# A minibinder for a bacterial dehydrogenase, mutation by mutation

The target is a bacterial dehydrogenase, or possibly one domain of it. The binding site consists of an exposed β-strand, the helices flanking it and the loop that follows it.

Target sequence: MRDAVETIVGAFGGLDVAIADVGINGVWAPIDDLKPAKWDETVAVNLRGTYLTLHLAVPYLKKAGEGVIIVVSSINGTRTFTTPGATAYSATKAAQLAMVQQLALELGKAGIRVNAICPGAIETNIDENTEQRGADESGIPVKWPEGDIPVSHGEPGTVDEVADAILFLASSKARHITGVPLWIDGGQGLLR

Starting minibinder, 63 residues: RVVYMALETAKKRVLVIAQGDDDDDDDDDDDDDDDNRKRRRRFWQAQLKLMEKILKAFREYFR

The two are predicted to dock like this:
Amino acid sequence: MRDAVETIVGAFGGLDVAIADVGINGVWAPIDDLKPAKWDETVAVNLRGTYLTLHLAVPYLKKAGEGVIIVVSSINGTRTFTTPGATAYSATKAAQLAMVQQLALELGKAGIRVNAICPGAIETNIDENTEQRGADESGIPVKWPEGDIPVSHGEPGTVDEVADAILFLASSKARHITGVPLWIDGGQGLLR
Amino acid sequence: RVVYMALETAKKRVLVIAQGDDDDDDDDDDDDDDDNRKRRRRFWQAQLKLMEKILKAFREYFR
Repeated sequence: MRDAVETIVGAFGGLDVAIADVGINGVWAPIDDLKPAKWDETVAVNLRGTYLTLHLAVPYLKKAGEGVIIVVSSINGTRTFTTPGATAYSATKAAQLAMVQQLALELGKAGIRVNAICPGAIETNIDENTEQRGADESGIPVKWPEGDIPVSHGEPGTVDEVADAILFLASSKARHITGVPLWIDGGQGLLR
Repeated sequence: RVVYMALETAKKRVLVIAQGDDDDDDDDDDDDDDDNRKRRRRFWQAQLKLMEKILKAFREYFR
């Protein structure tokens, strides 16, 4: 990771925006069935990987005299706690939000804003045409019960909607916004 | 696996880092059934698609 970041930032001559889209679902299982090695894998990627991204990017953002950091978290662990077997994932996503809040305060004096994006269910078009008629299980979207996502009447959000929110947080229109989770879930995380 | 995407415009220098699990990391145990593997594959593909959409939106806005 260090060599790649230094090569890219060297070619730029600096850095203005860093986006950490770091995470795996890992294994989802009941807490007494989740093996320690599978827990460790999720923690190592989601938390250490986020730390390394910020550790490497922050010096260059400081040199620029202003900057933006966006961490992709989730509604799981920050707003929603009803997903079966997701404890390791949720723990790491909550930890990412804690990092965002702590670093937003500490880096604010360097002109660096730090925020989290917390998506809910997001659609994917991957293998959609190959999955439609029963030949292959991969790529079949998980169907949400009608009404689980109030704003869209159960339809998941789009990747474009998440990207647009990230763009807003990175823009000068968000210059007074730091240290917050922005939940992009259509109200999904408010349902109990 | 780690994927780096970079964008330089006249106004902004942007680095996007995605780290996740691809389809080939699959030496099975009791916890790694088809539902877990399918969910991980969808998640990784959504991460990659998000990176592409972020850069597209940034390129258009920051020109």

The binder's second strand pairs with target residues V17 to D21. An acid-rich loop then passes the target's K35 and K38, and a long helix runs from the target's I24–W28 loop to its V159–A170 helix. Every structure and outcome described here is a computational prediction, not a measurement. Each variant is built on the best design so far and compared with it.

## R40N/A46T

Both positions are in the binder's helix, where R40 rests against the target's G26 and A46 only grazes its I126. The variant is predicted to bind more tightly, and both mutations are carried forward. N40 hydrogen-bonds to the backbone of target N25 and G26, while T46 reaches target I122. A short amide plausibly suits exposed loop backbone, though either mutation could supply the gain.

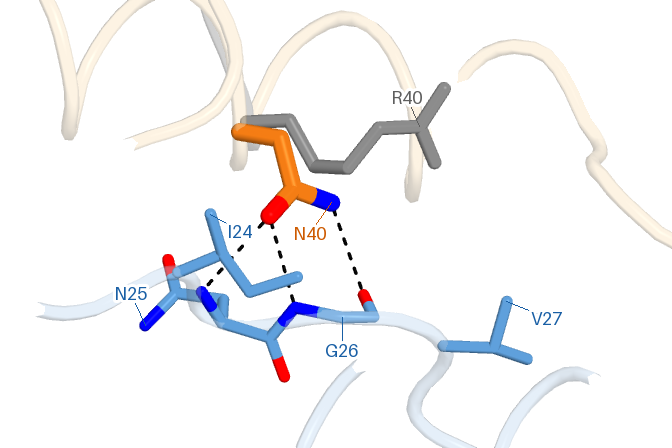
R40N beside target residues I24 to V27, with the old side chain gray, the new one orange and the target blue. In every panel, a dashed line is a polar contact in that particular model; the text goes by what most predictions agree on, which may be fewer bonds.

## F58Y/F62L

Near the binder's C-terminus, F58 sits among the target's I19, I166, L167 and A170, and F62 lies against L167. This pair ranks far worse. Y58 keeps only L167, and L62 makes no lasting contact. The greasy patch may reject a hydroxyl, leucine may fall short of it, or both.

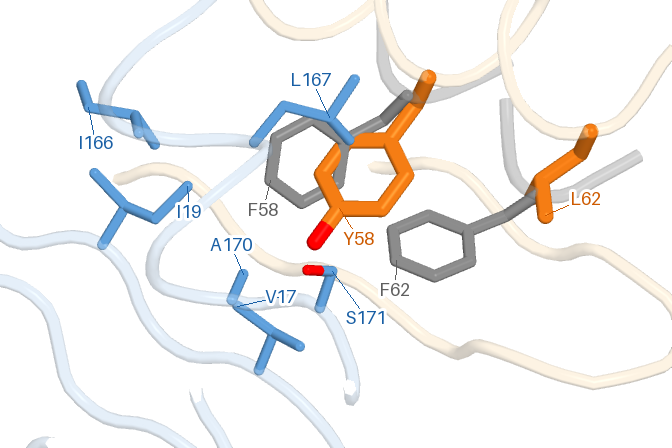
F58Y/F62L with target I19, I166, L167 and A170.

## D32M/F62Y

Binder D32, in the acidic loop, forms a salt bridge with target K38, and F62 touches target L167. The ranking hardly moves, so neither mutation is kept. M32 finds target V27 instead, and Y62 brushes L167, A170 and S171. That salt bridge seems dispensable, and tyrosine appears tolerable at 62 despite its looser contact.

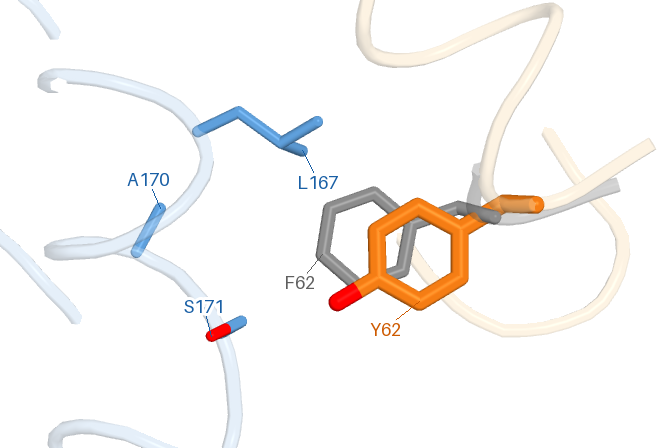
F62Y with target L167, A170 and S171.

## N36E/Y61E

At the start of the binder's helix, N36 touches target V27 and hydrogen-bonds to the backbone of W28. At the far end, Y61 covers target L167 and S171. Predicted binding is weaker. E36 loses the hydrogen bond, E61 keeps only L167, and binder N40 loses its packing against the target loop. The lost bond or a charge beside the leucine could each be responsible.

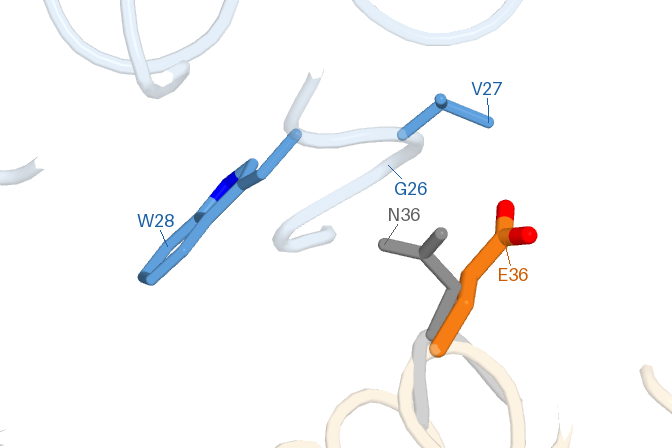
N36E with target G26, V27 and W28.

## E8F/N36L

E8, on the binder's first strand, leans on target F12, while N36 holds the target loop at V27 and W28. The result ranks worse. Binder F8 still meets F12 and L36 still meets V27, but leucine has no side-chain group to bond with W28. That missing bond, shared with the N36E variant, is a likely cause.

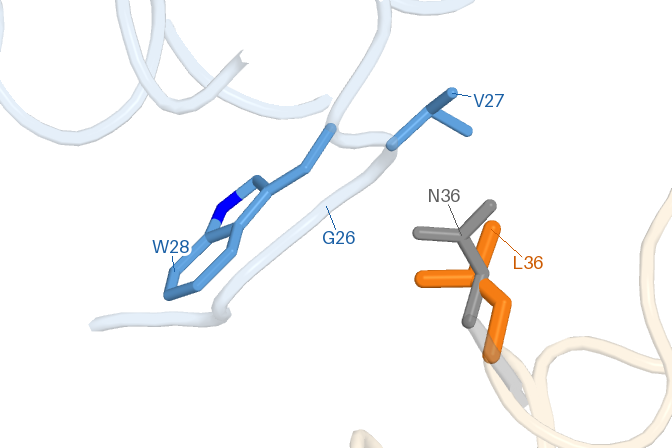
N36L with target G26, V27 and W28.

## A6G/I54T

A6, on the binder's first strand, touches target F12, and I54 in its helix contacts target I19, A163 and I166. The variant ranks better and becomes the best design so far. G6 only skims the target and T54 keeps just I166, but binder M51 now reaches target I19 and D21, and binder I17 reaches M1. Smaller side chains may let their neighbours settle closer, although the two effects cannot be separated.

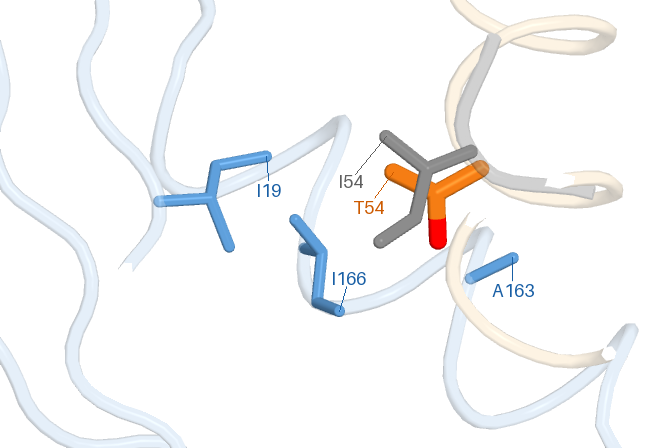
I54T with target I19, A163 and I166.

## L7V/Q19I

L7, on the first strand, makes only glancing contact with target F12. Binder Q19, on the pairing strand, touches target V22 and V45 and shares backbone hydrogen bonds with D21 and G23. Together the mutations are predicted to weaken binding. The new isoleucine keeps those bonds and trades V45 for M1 and G49, while V7 stays marginal. The contacts offer no clear explanation.

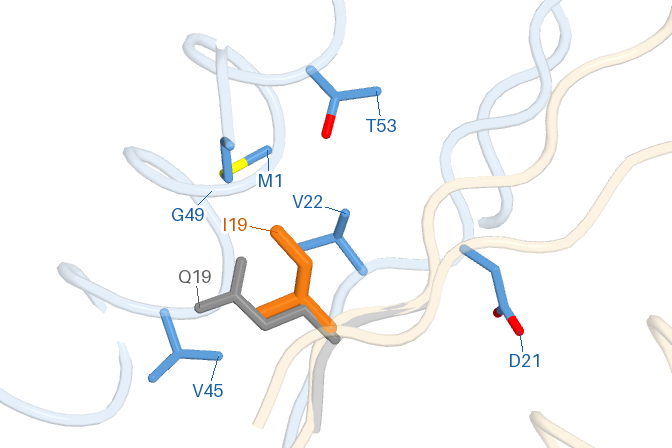
Q19I with target M1, D21, V22, V45, G49 and T53.

## L7V/K12F

Here the peripheral L7 changes along with K12, which lies beside target D16 in the loop between the binder's strands. This combination ranks worse. The new phenylalanine moves to target V17, and binder F58 loses target I19 and I166. Removing a positive charge near an aspartate may hurt, but L7V, common to this variant and the last, is also suspect.

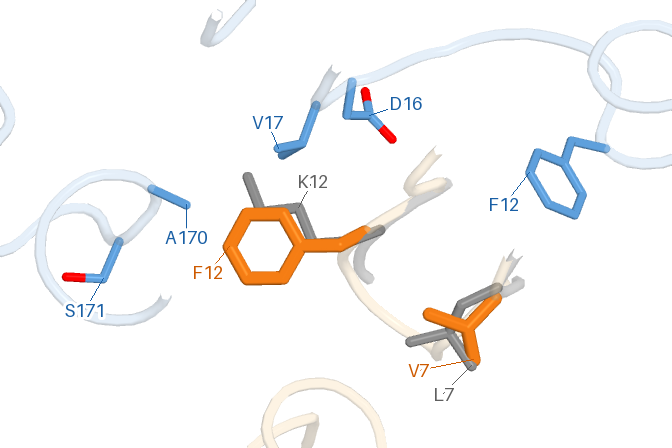
L7V/K12F with target F12, D16 and V17.

## R42D/K49R

In the binder's helix, R42 touches target T124 and K49 lies along target V159. Predicted binding is essentially unchanged, and the pair is set aside. D42 shifts to target I126, and R49 keeps V159. Arginine's long aliphatic stem presumably does the same job as lysine's.

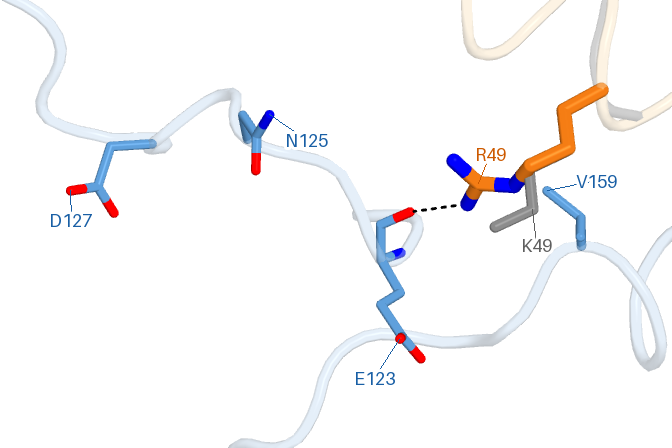
K49R with target E123, N125, D127 and V159.

## V16Y/Q45R

V16, on the pairing strand, rests on target I19, and Q45 in the helix just reaches target E128. The variant ranks level with the best design so far and is not adopted. Y16 adds a hydrogen bond to target D21, while R45 has no steady partner. Binder M51 and I17 lose their contacts with target I19 and M1, respectively, which may cancel the benefit.

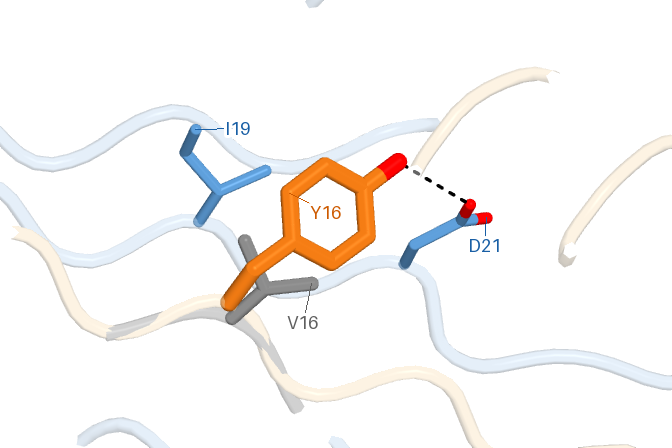
V16Y with target I19 and D21.

## G20S/F62A

G20 ends the pairing strand, lightly touching target G23 and I24, while binder F62 now contacts target L167 and S171. The variant is predicted to bind far more weakly. S20 remains marginal, and A62 loses the target altogether. As with F62L, removing the ring accompanies a large drop, although serine might also disturb a backbone shape that needs glycine.

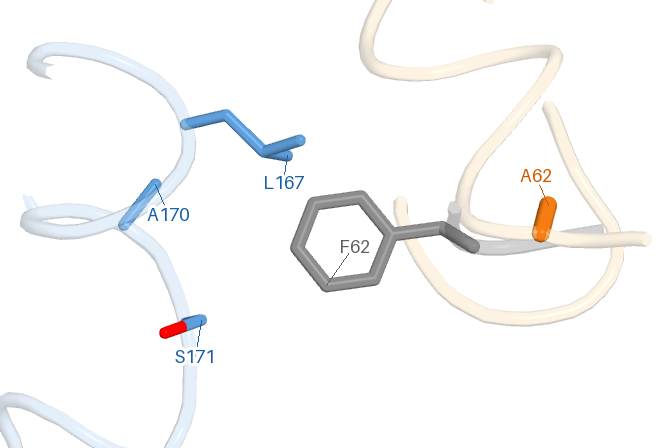
F62A with target L167, A170 and S171.

## N36D/K49R

Binder N36 bonds to the backbone of target W28 and touches V27, and K49 lies against target V159. The ranking stays about the same, so the design is left as it is. D36 and R49 preserve all these contacts. Aspartate has asparagine's length and can accept a hydrogen bond, which suggests that geometry, more than charge, was the difficulty with N36E.

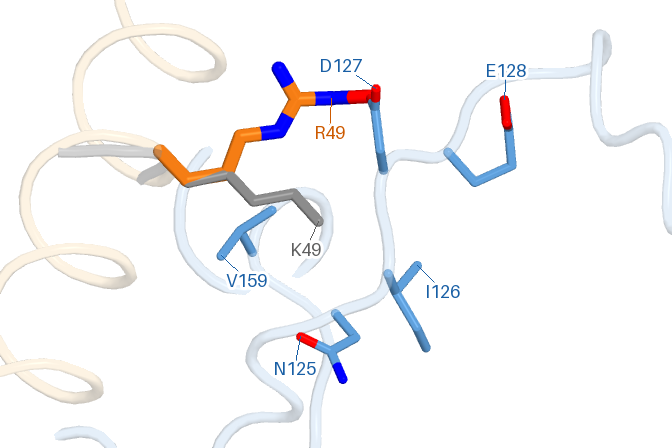
K49R with target N125 to E128 and V159.

## Q19I/R42D

Two earlier mutations return together, replacing binder Q19, next to target V22 and V45, and R42, next to target T124. There is no appreciable change in predicted binding, and neither is retained. The isoleucine again meets target M1, V22 and G49 with strand pairing intact, while D42 has no consistent contact. Both seem tolerated, which points to L7V as the liability in L7V/Q19I.

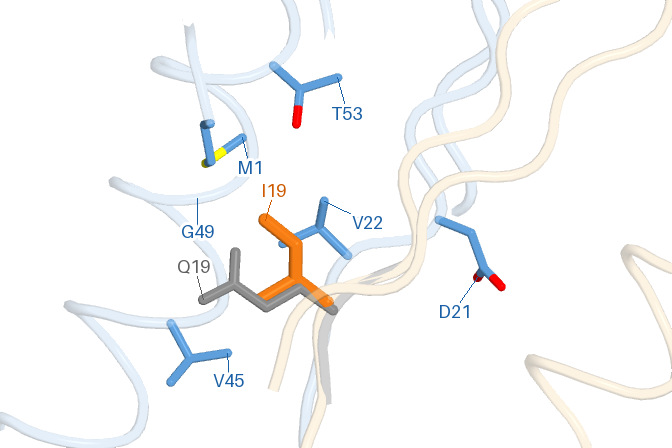
Q19I with target M1, D21, V22, V45, G49 and T53.

## K12P/K49A

Two binder lysines are replaced, K12 beside target D16 and K49 along target V159. The outcome is a far worse ranking. P12 touches D16 and V17, but A49 scarcely reaches V159, and binder Y61 and F62 both lose target S171. Proline may distort the approach to the pairing strand, and alanine lacks the stem that lysine and arginine share. Either could dominate.

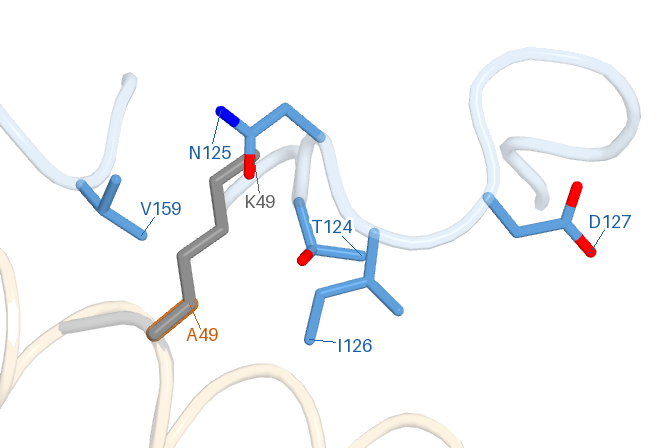
K49A with target T124 to D127 and V159.

## Y4R/I17L

Y4, on the binder's first strand, covers target M1, A4 and I8. I17 touches target M1 and T53 and pairs through its backbone with I19 and D21. Predicted binding becomes far weaker. R4 retains only A4, whereas L17 keeps the isoleucine's contacts, and binder M51 disengages. Losing the aromatic cover on the target's first helix is the more visible cause, though leucine also favors strands less than isoleucine does.

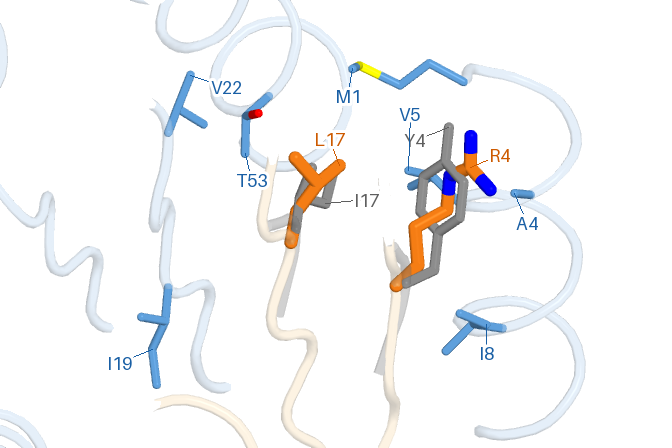
Y4R/I17L with target M1, A4, I8, I19 and T53.

## R42Y/Y61L

Along the binder's helix, R42 contacts target T124, and Y61 contacts target L167 and S171. These mutations rank worse. Y42 moves to target I126, L61 loses S171, and binder F58 slips off target I19 and I166. Since glutamate at 61 also accompanied a drop, the tyrosine ring may help seat this end of the helix.

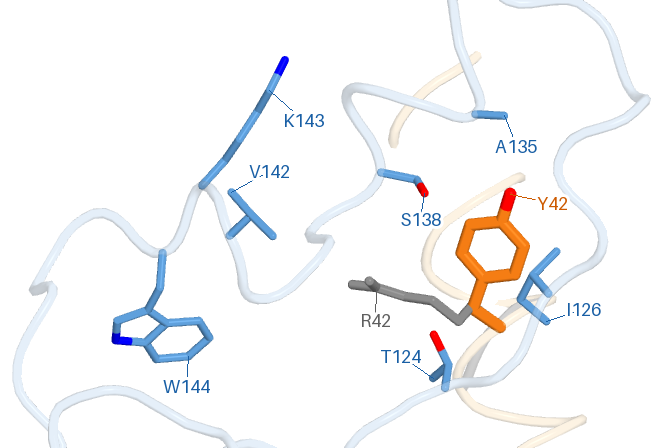
R42Y with target T124, I126 and nearby residues including W144.

## L15F/N40I

Binder L15 points from the pairing strand toward target V5 and I8, and N40 bonds to the backbone of target N25 and G26. The variant is predicted to bind more weakly. F15 adds target V9, but binder Y4 loses I8, and I40 has no stable contact. Isoleucine cannot replace the amide's hydrogen bonds, and the larger ring may crowd Y4.

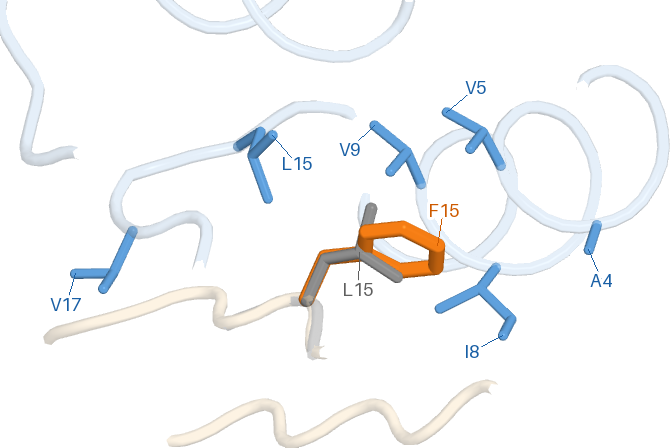
L15F with target A4, V5, I8 and V9.

## V16F/T54Y

Binder V16 lies against target I19, and T54 against target I166. With both enlarged, the design ranks far worse. F16 adds target D21, and Y54 regains the I19 and A163 contacts that isoleucine made, but binder Y4 loses target I8 and I17 loses M1. Because tyrosine was tolerated at 16, crowding at 54 is the likelier cause.

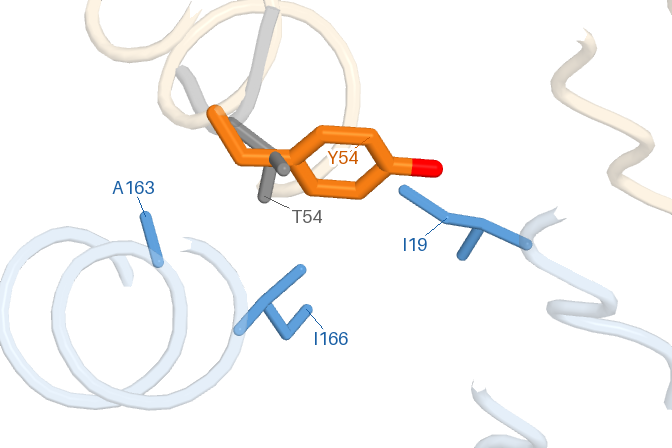
T54Y with target I19, A163 and I166.

## The resulting design

The best design overall carries A6G/R40N/A46T/I54T. It ranks far better than the starting binder, and its interface is predicted with confidence.

Final sequence: RVVYMGLETAKKRVLVIAQGDDDDDDDDDDDDDDDNRKRNRRFWQTQLKLMEKTLKAFREYFR

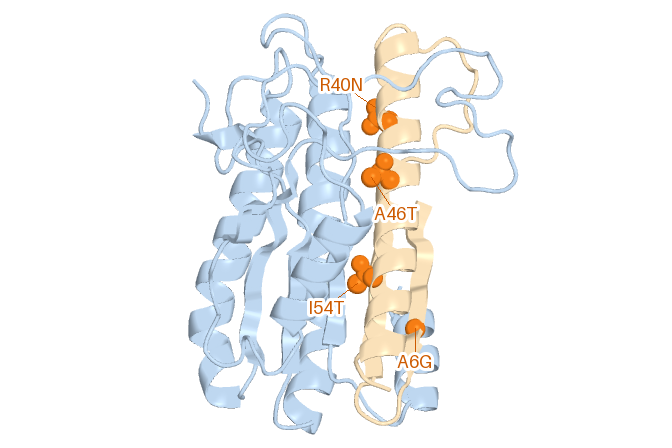
The whole final complex, with the target pale blue, the binder pale orange and the side chains that differ from the start as orange spheres.

## What this target wants from a binder

Because mutations came in pairs, the preferences at single positions are inferences. The predictions favor a binder strand, R13 to Q19, that pairs with the target's exposed strand, with R13 forming a salt bridge to target D16. Beside it, binder Y4 and L15 cover the target's first helix with nonpolar surface.

The target's N25–W28 loop appears to want short polar side chains that bond to its backbone: asparagine or aspartate at binder position 36 and asparagine at 40. Along the target's V159–A170 helix, the models favor lysine or arginine at 49, leucine at 50, a compact residue such as threonine at 54, and aromatic rings at 58, 61 and 62, with phenylalanine at 58. Binder positions 16, 19, 32 and 45 look more forgiving.

The predictions argue against removing the rings at binder positions 4, 61 and 62, putting hydrophobic residues at 36 or 40, shortening 49, or adding bulk at 54. Replacing L7 or K12 also looks risky. Extra contact at one position is no guarantee of a better ranking, particularly when neighbouring side chains lose their own hold on the target.